Refining an antibody against a Chitinophagaceae discoidin domain-containing protein

The target is a discoidin domain-containing protein from a Chitinophagaceae bacterium, possibly just one domain of it: MSKSSQFLGFSGDDLEATIDLGKILTLNNISLHVFEQTASWIYRPGFASFYTSENGKDFQLLGNVINNESGRHLLYKIEKQANTRYIKIIAKNAGTIADGNPGAGNKAWLFVDEIEVN

The starting binder is an antibody Fv, with heavy-chain and light-chain variable domains: VH: QVQLVQSGAEVKKPGASVKVSCKASGYTSNYYDINWVRQAPGQGLEWMGWIFLEIGPTNYAQKVQGRVTMTADTSTSTAYMDLRSLRSDDTAVYYCARLYDDDDDDDDDDLDVWGQGTTVTVSS VL: DIVMTQTPLSLSVTPGQPASISCKSSQSVQSTGGKNLLYWYLQKPGQPPQLLIYEMNKRASGVPDRFSGSGSGTDFTLKISRVEAEDVGIYYCMQKLFSPSTFGQGTKVEIK

Folding the sequences together gives this model.
């Protein structure tokens, strides 16, 4: 199956996604899957922040994640149990690409290909 | 086996447009750039731009900025290059290519795939 | 735009003799990760270009070890230790660090 229907791309902007699970559920982890391909000016987020909410208005920080691993397919995962209906993820775009990197001076793309909740 | 197959030759008059297609097969995803490179008769290679197939970001060479549009159809894994306001000096062979990606850590490291080329002739 | 300058533009070689092609970039093509984003291509008559060398000095799969790349800073060299008849064509260097990606003018290699 192609992942194209699940893919989100952001030129110079952070990802901010809110997911309504439909009811309060017990979660054990939240995973953000991102793609990095610097030749295409697609850069990993500087960090990802994970929030939960029972009512969709009052969000509590569950945690922040940084990924410094090599590779093109990168995982930003928070492993904390929560009872929640809503999840918010903020992934910080790399911004203006630094000198000496492909696409320097231009805005980085942030590419999210999957969000998993377990 | 990975392949890029381009549309057939075109003959155009100055001021017209041309749209060249580039169909990828043998891939399981659209997580790559398709680059467009042209070569005028007896001349060297000229990079025109790329499109990232899955989500559509594009980057065009300044020389063709404003006259070129690169698009993709992810359902058929096909990239397109549309060049408008054609001039006689746009006469060239147009290649699509998936060029080596230096961030790739897969075991497959012989990584360029080029289409067969599409001859576009612009003449009155 | 980064200018890639190749020398010589034409080379006539007796089979079995070495060949050397220079490529000079107008700015360094080394990324902050230390990779030189410098590539060598061969275009045989009537064919699309084919990759020979990536990241300055790495041979693409299936490329004979008589081809080698080297360089530093802005100066790069492709060497063919023993030219064979199948090596005829036009050789291009290319950089991918700066947009637009740019090719050298090409070096035509022929057999005497």
């Amino acid at each position: 199956m192609s992942k194209s229907s699940q893919f989100l791309g952001f030129s110079g902007d952070d990802l901010e996604a809110t997911i309504d699970l439909g009811k309060i559920l017990t979660l054990n982890n939240i995973s953000l899957h991102v793609f990095e391909q610097t030749a295409s000016w697609i850069y990993r987020p500087g960090f990802a922040s994970f929030y939960t909410s029972e009512n969709g208005k009052d969000f509590q920080l569950l945690g922040n994640v940084i990924n410094n691993e090599s590779g093109r397919h990168l995982l930003y995962k928070i492993e904390k149990q929560a009872n929640t209906r809503y999840i918010k993820i903020i992934a910080k775009n790399a911004g203006t690409i630094a000198d000496g990197n492909p696409g320097a001076g231009n805005k980085a793309w942030l590419f999210v290909d999957e969000i998993e909740v377990n | 086996q990975v392949q890029l197959v381009q549309s057939g030759a075109e003959v155009k008059k100055p001021g017209a447009s041309v749209k060249v297609s580039c169909k990828a097969s043998g891939y399981t995803s659209n997580y790559y750039d398709i680059n467009w490179v042209r070569q005028a008769p007896g001349q060297g290679l000229e990079w025109m731009g790329w499109i990232f197939l899955e989500i559509g970001p594009t980057n065009y060479a300044q020389k063709v900025q404003g006259r070129v549009t690169m698009t993709a159809d992810t359902s058929t894994s096909t990239a397109y290059m549309d060049l408008r306001s054609l001039r006689s000096d746009d006469t060239a062979v147009y290649y699509c290519a998936r060029l080596y990606d230096d961030d790739d850590d897969d075991d497959d490291d012989d990584l360029d795939v080029w289409g067969q080329g599409t001859t576009v002739t612009v003449s009155s | 735009d980064i200018v890639m300058t190749q020398t010589p533009l034409s080379l006539s070689v007796t089979p079995g003799q070495p060949a050397s092609i220079s490529c000079k970039s107008s700015q360094s093509v080394q990324s902050t990760g230390g990779k030189n984003l410098l590539y060598w291509y061969l275009q045989k008559p009537g064919q699309p270009p084919q990759l020979l060398i990536y990241e300055m000095n790495k041979r693409a799969s299936g490329v004979p070890d008589r081809f080698s790349g080297s360089g530093s800073g802005t100066d790069f060299t492709l060497k063919i230790s023993r030219v064979e008849a199948e090596d005829v064509g036009i050789y291009y260097c290319m950089q991918k660090l700066f947009s637009p990606s740019t090719f050298g003018q090409g070096t035509k290699v022929e057999i005497k």

Residues are numbered sequentially along each chain, without an antibody numbering scheme. All structures and binding outcomes here are computed predictions, not measurements.

The site includes target strand residues Phe35, Gln37, His73, Trp109, Phe111 and Asp113, along with Phe7, the loop from Thr38 to Ile42, Arg72 and the loop from Asp99 to Gly103. Heavy-chain CDR-H1 and CDR-H2 lie against the aromatic residues, the aspartate-rich CDR-H3 faces Thr38 and Arg72, and the light chain meets the loop around Gly100. Each round is compared with the parent sequence, the best design so far.

1. Heavy-chain p.Phe52Ile and p.Asp105Glu are introduced together. Phe52, in CDR-H2, rests against target Phe35, Ser40, Ile42 and Phe111, while Asp105, in CDR-H3, only grazes target Gly71. The variant ranks far lower and is dropped. No reliable binding pose emerges. Losing a ring amid hydrophobic neighbours is a plausible cause, though this round cannot separate the two replacements.

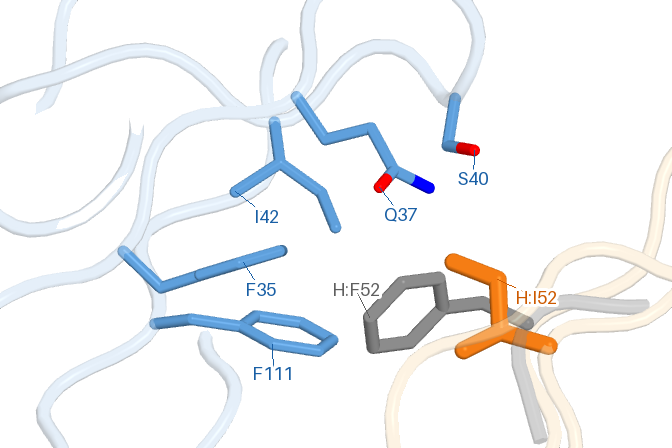
Heavy-chain p.Phe52Ile with target Phe35, Ser40, Ile42 and Phe111; in the close-ups, the old side chain is gray, the new one orange and the target's residues blue. Here and below, any dashes link polar atoms that lie close in one sampled model; the text follows the consensus of the predictions, so the two can differ.

2. This round pairs heavy-chain p.Ile55Leu with light-chain p.Ser31Thr. Ile55, in CDR-H2, contacts target Phe111, and Ser31, in CDR-L1, brushes target Gly100. The pair ranks higher and becomes the parent sequence. Leu55 makes no consistent target contact, Thr31 still only brushes Gly100, and light-chain Thr32 loses its hydrogen bond to target Asn101. These contacts do not explain the gain, and neither replacement can be credited alone.

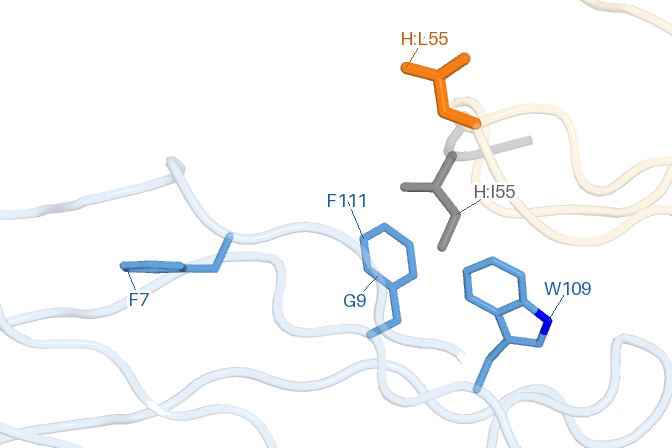
Heavy-chain p.Ile55Leu with target Phe7, Gly9, Trp109 and Phe111.

3. Heavy-chain p.Pro57Ile changes a CDR-H2 residue that leans on target Trp109. The result ranks higher and is carried forward. Ile57 keeps the Trp109 contact and also reaches target Ile42, so its branched hydrocarbon side chain probably covers this hydrophobic patch more fully than proline does. Elsewhere, heavy-chain Asp105 now meets target Ser70, and light-chain Thr32 regains its bond to Asn101.

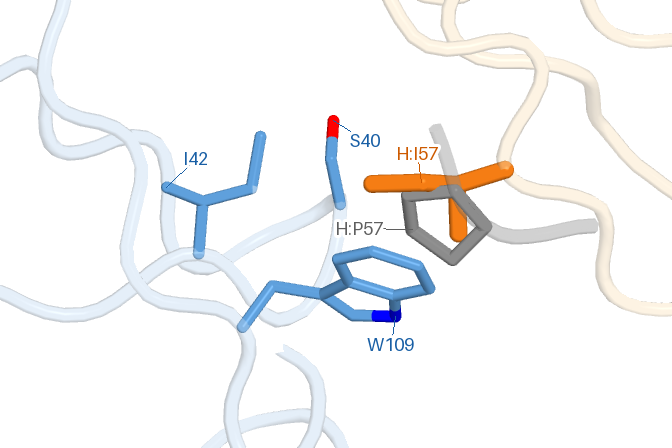
Heavy-chain p.Pro57Ile with target Ser40, Ile42 and Trp109.

4. Heavy-chain p.Phe52Trp enlarges the ring that sits among target Phe35, Ser40, Ile42 and Phe111. It ranks far lower, so Phe52 stays. The complex cannot be modelled with confidence. Aromatic character alone is evidently not enough, and the larger indole may not fit the space.

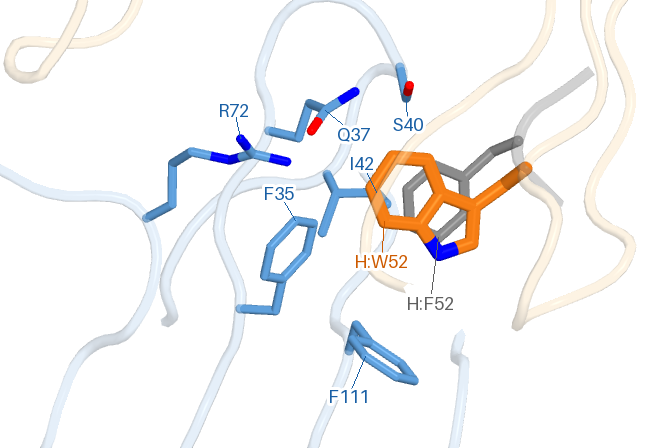
Heavy-chain p.Phe52Trp with target Phe35, Ser40, Ile42, Arg72 and Phe111.

5. Heavy-chain p.Phe52Thr puts a small polar residue in place of the same ring and its contacts. This design ranks far lower and is discarded. Thr52 only skims target Ser40, and neighbours suffer too: heavy-chain Tyr31, Asp33 and Ile57 lose packing against target Asp113, Ser40 and Ile42, respectively. Since both smaller and larger residues fare badly, phenylalanine seems to have the size and shape that seat this part of the interface.

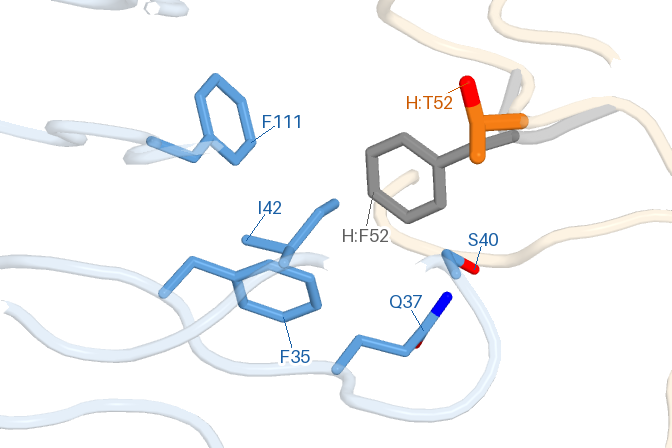
Heavy-chain p.Phe52Thr with target Phe35, Ser40, Ile42 and Phe111.

6. Light-chain p.Thr32Gln alters a CDR-L1 residue that lies against target Gly100, forms a backbone-to-backbone hydrogen bond with it, and also bonds to Asn101. The ranking is about level, and the parent sequence is retained. Gln32 preserves all these interactions, although heavy-chain Asp105 leaves target Ser70. A bond between backbones needs no particular side chain, which probably helps explain the tolerance.

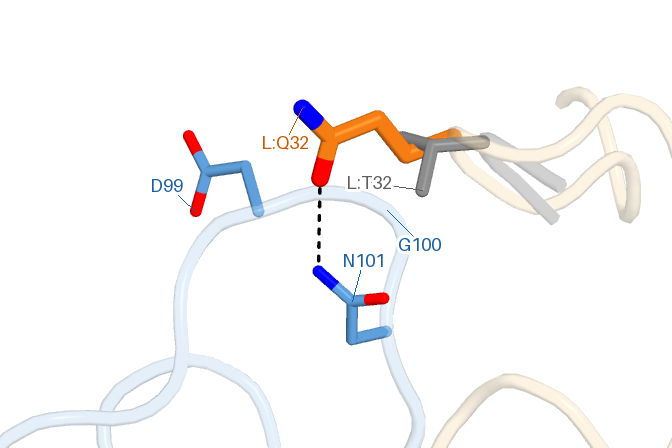
Light-chain p.Thr32Gln with target Asp99, Gly100 and Asn101.

7. Light-chain p.Gln30Leu replaces a CDR-L1 residue in marginal contact with target Gly100. It ranks much the same and is not adopted. Leu30 finds no lasting partner, while heavy-chain Asp101 and Asp105 lose contact with target Gln37 and Ser70, respectively. A hydrophobic side chain presumably offers little where it has no surface to bury.

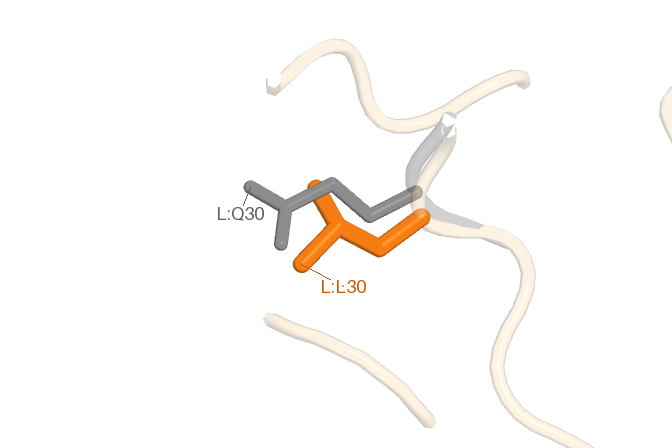
Light-chain p.Gln30Leu, with no target residue near enough to be drawn.

8. Heavy-chain p.Glu54Leu removes the charge from a CDR-H2 residue lying against target Phe7 and Phe111. The variant ranks lower, leaving the parent sequence in place. Leu54 touches the same rings, but heavy-chain Asp33 loses its packing on target Ser40. Glutamate may suit this spot because its methylene groups can meet the rings while its charged tip stays in water, though the contacts do not settle this.

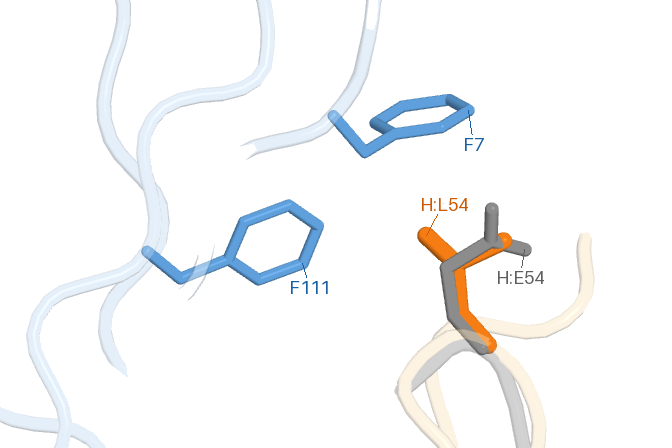
Heavy-chain p.Glu54Leu with target Phe7 and Phe111.

9. Heavy-chain p.Ser29Phe adds bulk at a CDR-H1 position with no regular target contact. It ranks lower and is set aside. Phe29 does not engage the target either, yet the interface shifts. Heavy-chain Leu55 gains target Trp109 and light-chain Leu37 gains Pro102, while heavy-chain Asp33 and Asp101 lose packing on Ser40 and Gln37. Heavy-chain Arg98 also moves away from the like charge of target Arg72. The penalty is probably indirect, perhaps arising from a reshaped loop.

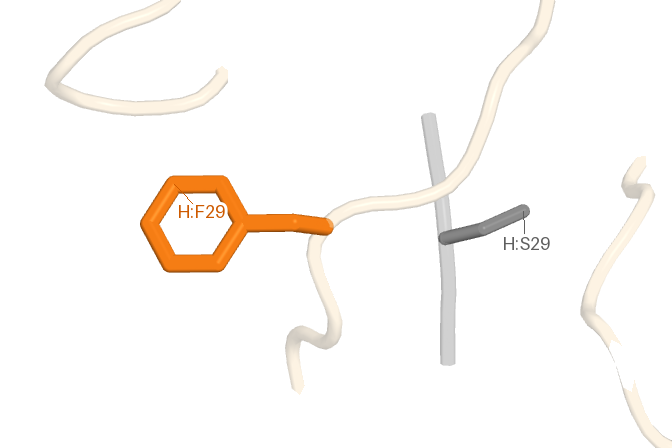
Heavy-chain p.Ser29Phe, with no target residue near enough to be drawn.

10. Heavy-chain p.Asp103Gly strips the side chain from a CDR-H3 residue that contacts target Gln37, Thr38 and Arg72 and hydrogen-bonds to Thr38, including its backbone. The ranking hardly moves, and Asp103 is kept. Gly103 retains only a faint touch on Arg72, and heavy-chain Asp105 loses target Ser70. The lost bonds may be worth little overall, since a charged group must shed water to form them.

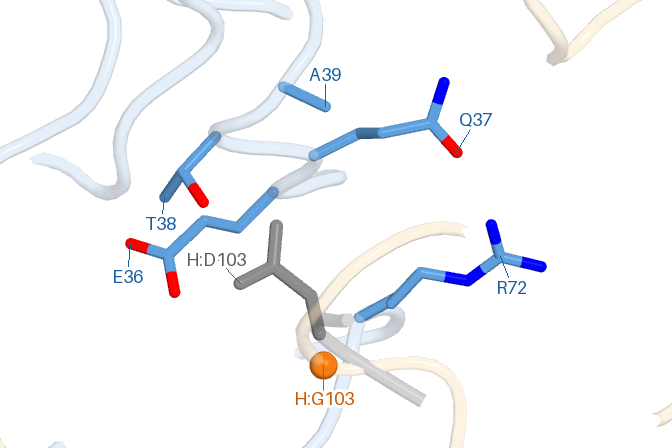
Heavy-chain p.Asp103Gly with target Glu36, Gln37, Thr38, Ala39 and Arg72.

11. Heavy-chain p.Asp101Ser and p.Asp106Pro both fall in CDR-H3. Asp101 contacts target Gln37 and forms a salt bridge with Arg72, whereas Asp106 has no stable partner. Together they rank higher, giving a new parent sequence. Ser101 merely grazes target Ala39 and Pro106 stays clear of the target. Heavy-chain Asp102 gains a hydrogen bond to target Thr38, while Asp105 loses Ser70. Less crowding of negative charge, or a stiffer loop, may outweigh the lost salt bridge, but the individual contributions are unknown.

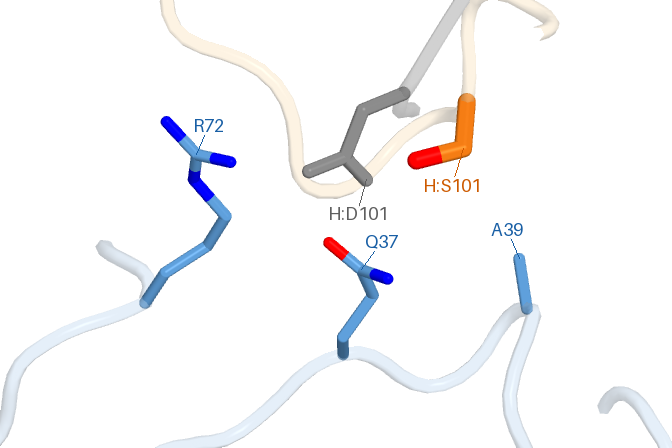
Heavy-chain p.Asp101Ser with target Gln37, Ala39 and Arg72.

12. Heavy-chain p.Phe52Pro is combined with p.Asp103Tyr. Phe52 occupies its place among target Phe35, Ser40, Ile42 and Phe111. Asp103 now bonds to target Thr38 and the Ala39 backbone, contacts Gln37 and Arg72, and sits near the like charge of Glu36. The combination ranks far lower and is abandoned. It yields no trustworthy pose. Rounds 4 and 5 make the loss of Phe52 the likelier cause, although Tyr103 may contribute.

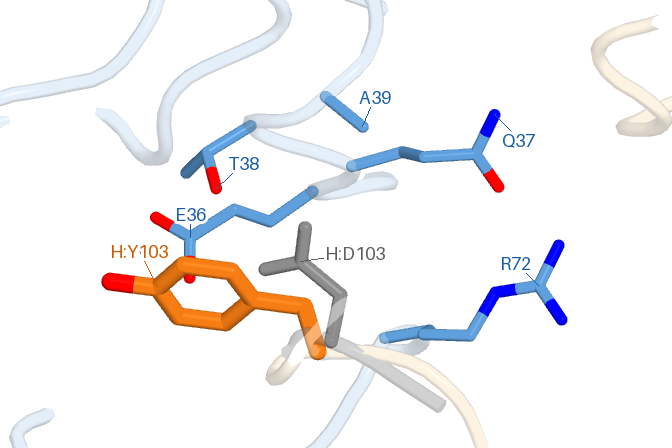
Heavy-chain p.Asp103Tyr with target Glu36, Gln37, Thr38, Ala39 and Arg72.

13. Heavy-chain p.Tyr31Asn accompanies p.Asp104Arg. Tyr31, in CDR-H1, spans target Phe7, Phe35, His73, Phe111 and Asp113, hydrogen-bonding to the last, while Asp104, in CDR-H3, forms a salt bridge with target Arg72. This pair ranks lower, and the parent sequence stands. Asn31 reaches only Phe35 and Phe111, Arg104 scarcely meets Arg72, and heavy-chain Asp102 loses its bond to Thr38. Reduced aromatic packing, the charge reversal, or both could be responsible.

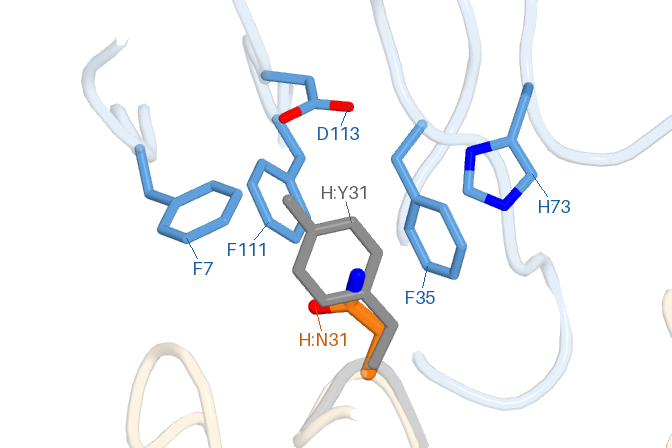
Heavy-chain p.Tyr31Asn with target Phe7, Phe35, His73, Phe111 and Asp113.

14. Heavy-chain p.Glu54Asp and p.Ile57Lys change CDR-H2, where Glu54 contacts target Phe7 and Phe111, and Ile57 contacts Ile42 and Trp109. The design ranks lower and is not kept. Asp54 only just reaches Phe111, and Lys57 keeps Trp109 but trades Ile42 for Trp41. Heavy-chain Leu55 gains Trp109, while Tyr31 loses Phe7 and Asp102 loses its Thr38 bond. Either shorter reach at 54 or charge on the hydrophobic patch at 57 could account for the drop.

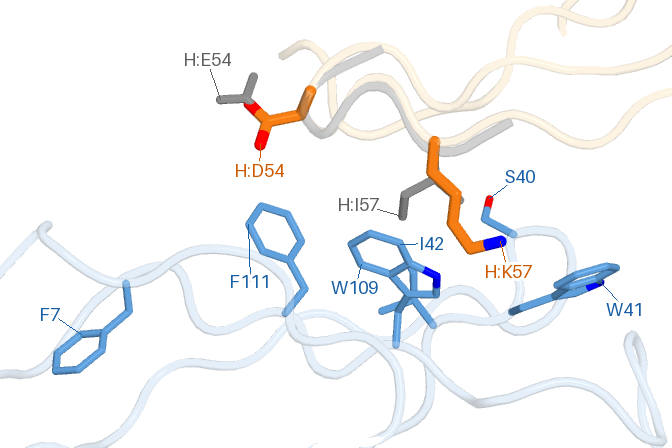
Heavy-chain p.Ile57Lys and p.Glu54Asp with target Phe7, Ser40, Trp41, Ile42, Trp109 and Phe111.

The best design overall comes from round 11 and carries heavy-chain p.Ile55Leu, p.Pro57Ile, p.Asp101Ser and p.Asp106Pro, plus light-chain p.Ser31Thr. It ranks far higher than the start and has a confidently predicted interface, in which heavy-chain Leu55 now rests on target Gly9 and Phe111.

Its sequence is: VH: QVQLVQSGAEVKKPGASVKVSCKASGYTSNYYDINWVRQAPGQGLEWMGWIFLELGITNYAQKVQGRVTMTADTSTSTAYMDLRSLRSDDTAVYYCARLYSDDDDPDDDDLDVWGQGTTVTVSS VL: DIVMTQTPLSLSVTPGQPASISCKSSQSVQTTGGKNLLYWYLQKPGQPPQLLIYEMNKRASGVPDRFSGSGSGTDFTLKISRVEAEDVGIYYCMQKLFSPSTFGQGTKVEIK

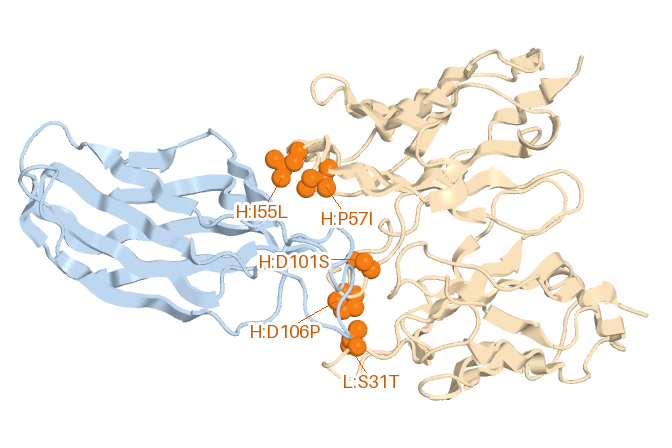
The whole final complex, with the target in pale blue, the binder in pale orange and side chains that differ from the start as orange spheres.

For this target, the predictions favor a closely fitted hydrophobic centre. Heavy-chain position 52 prefers phenylalanine against target Phe35, Ile42 and Phe111, and position 57 benefits from isoleucine bridging Ile42 and Trp109. Glutamate is the preferred residue tested at heavy-chain 54, beside target Phe7 and Phe111. Heavy-chain Tyr31 and the Asp104 salt bridge to target Arg72 look worth keeping, although they are only tested together. Heavy-chain Asp33, Trp50 and Asn59 on target Ser40 and Trp41, and light-chain Leu97 on Asn101 and Pro102, remain untested parts of the interface.

The edges appear more forgiving. Light-chain 32 holds the Gly100 loop with either threonine or glutamine, heavy-chain 103 tolerates glycine, and CDR-H3 ranks higher with Ser101 and Pro106 together replacing aspartates. The predictions argue against resizing heavy-chain Phe52, adding a bulky ring at heavy-chain 29, and assuming that a more hydrophobic residue helps simply because target rings are nearby.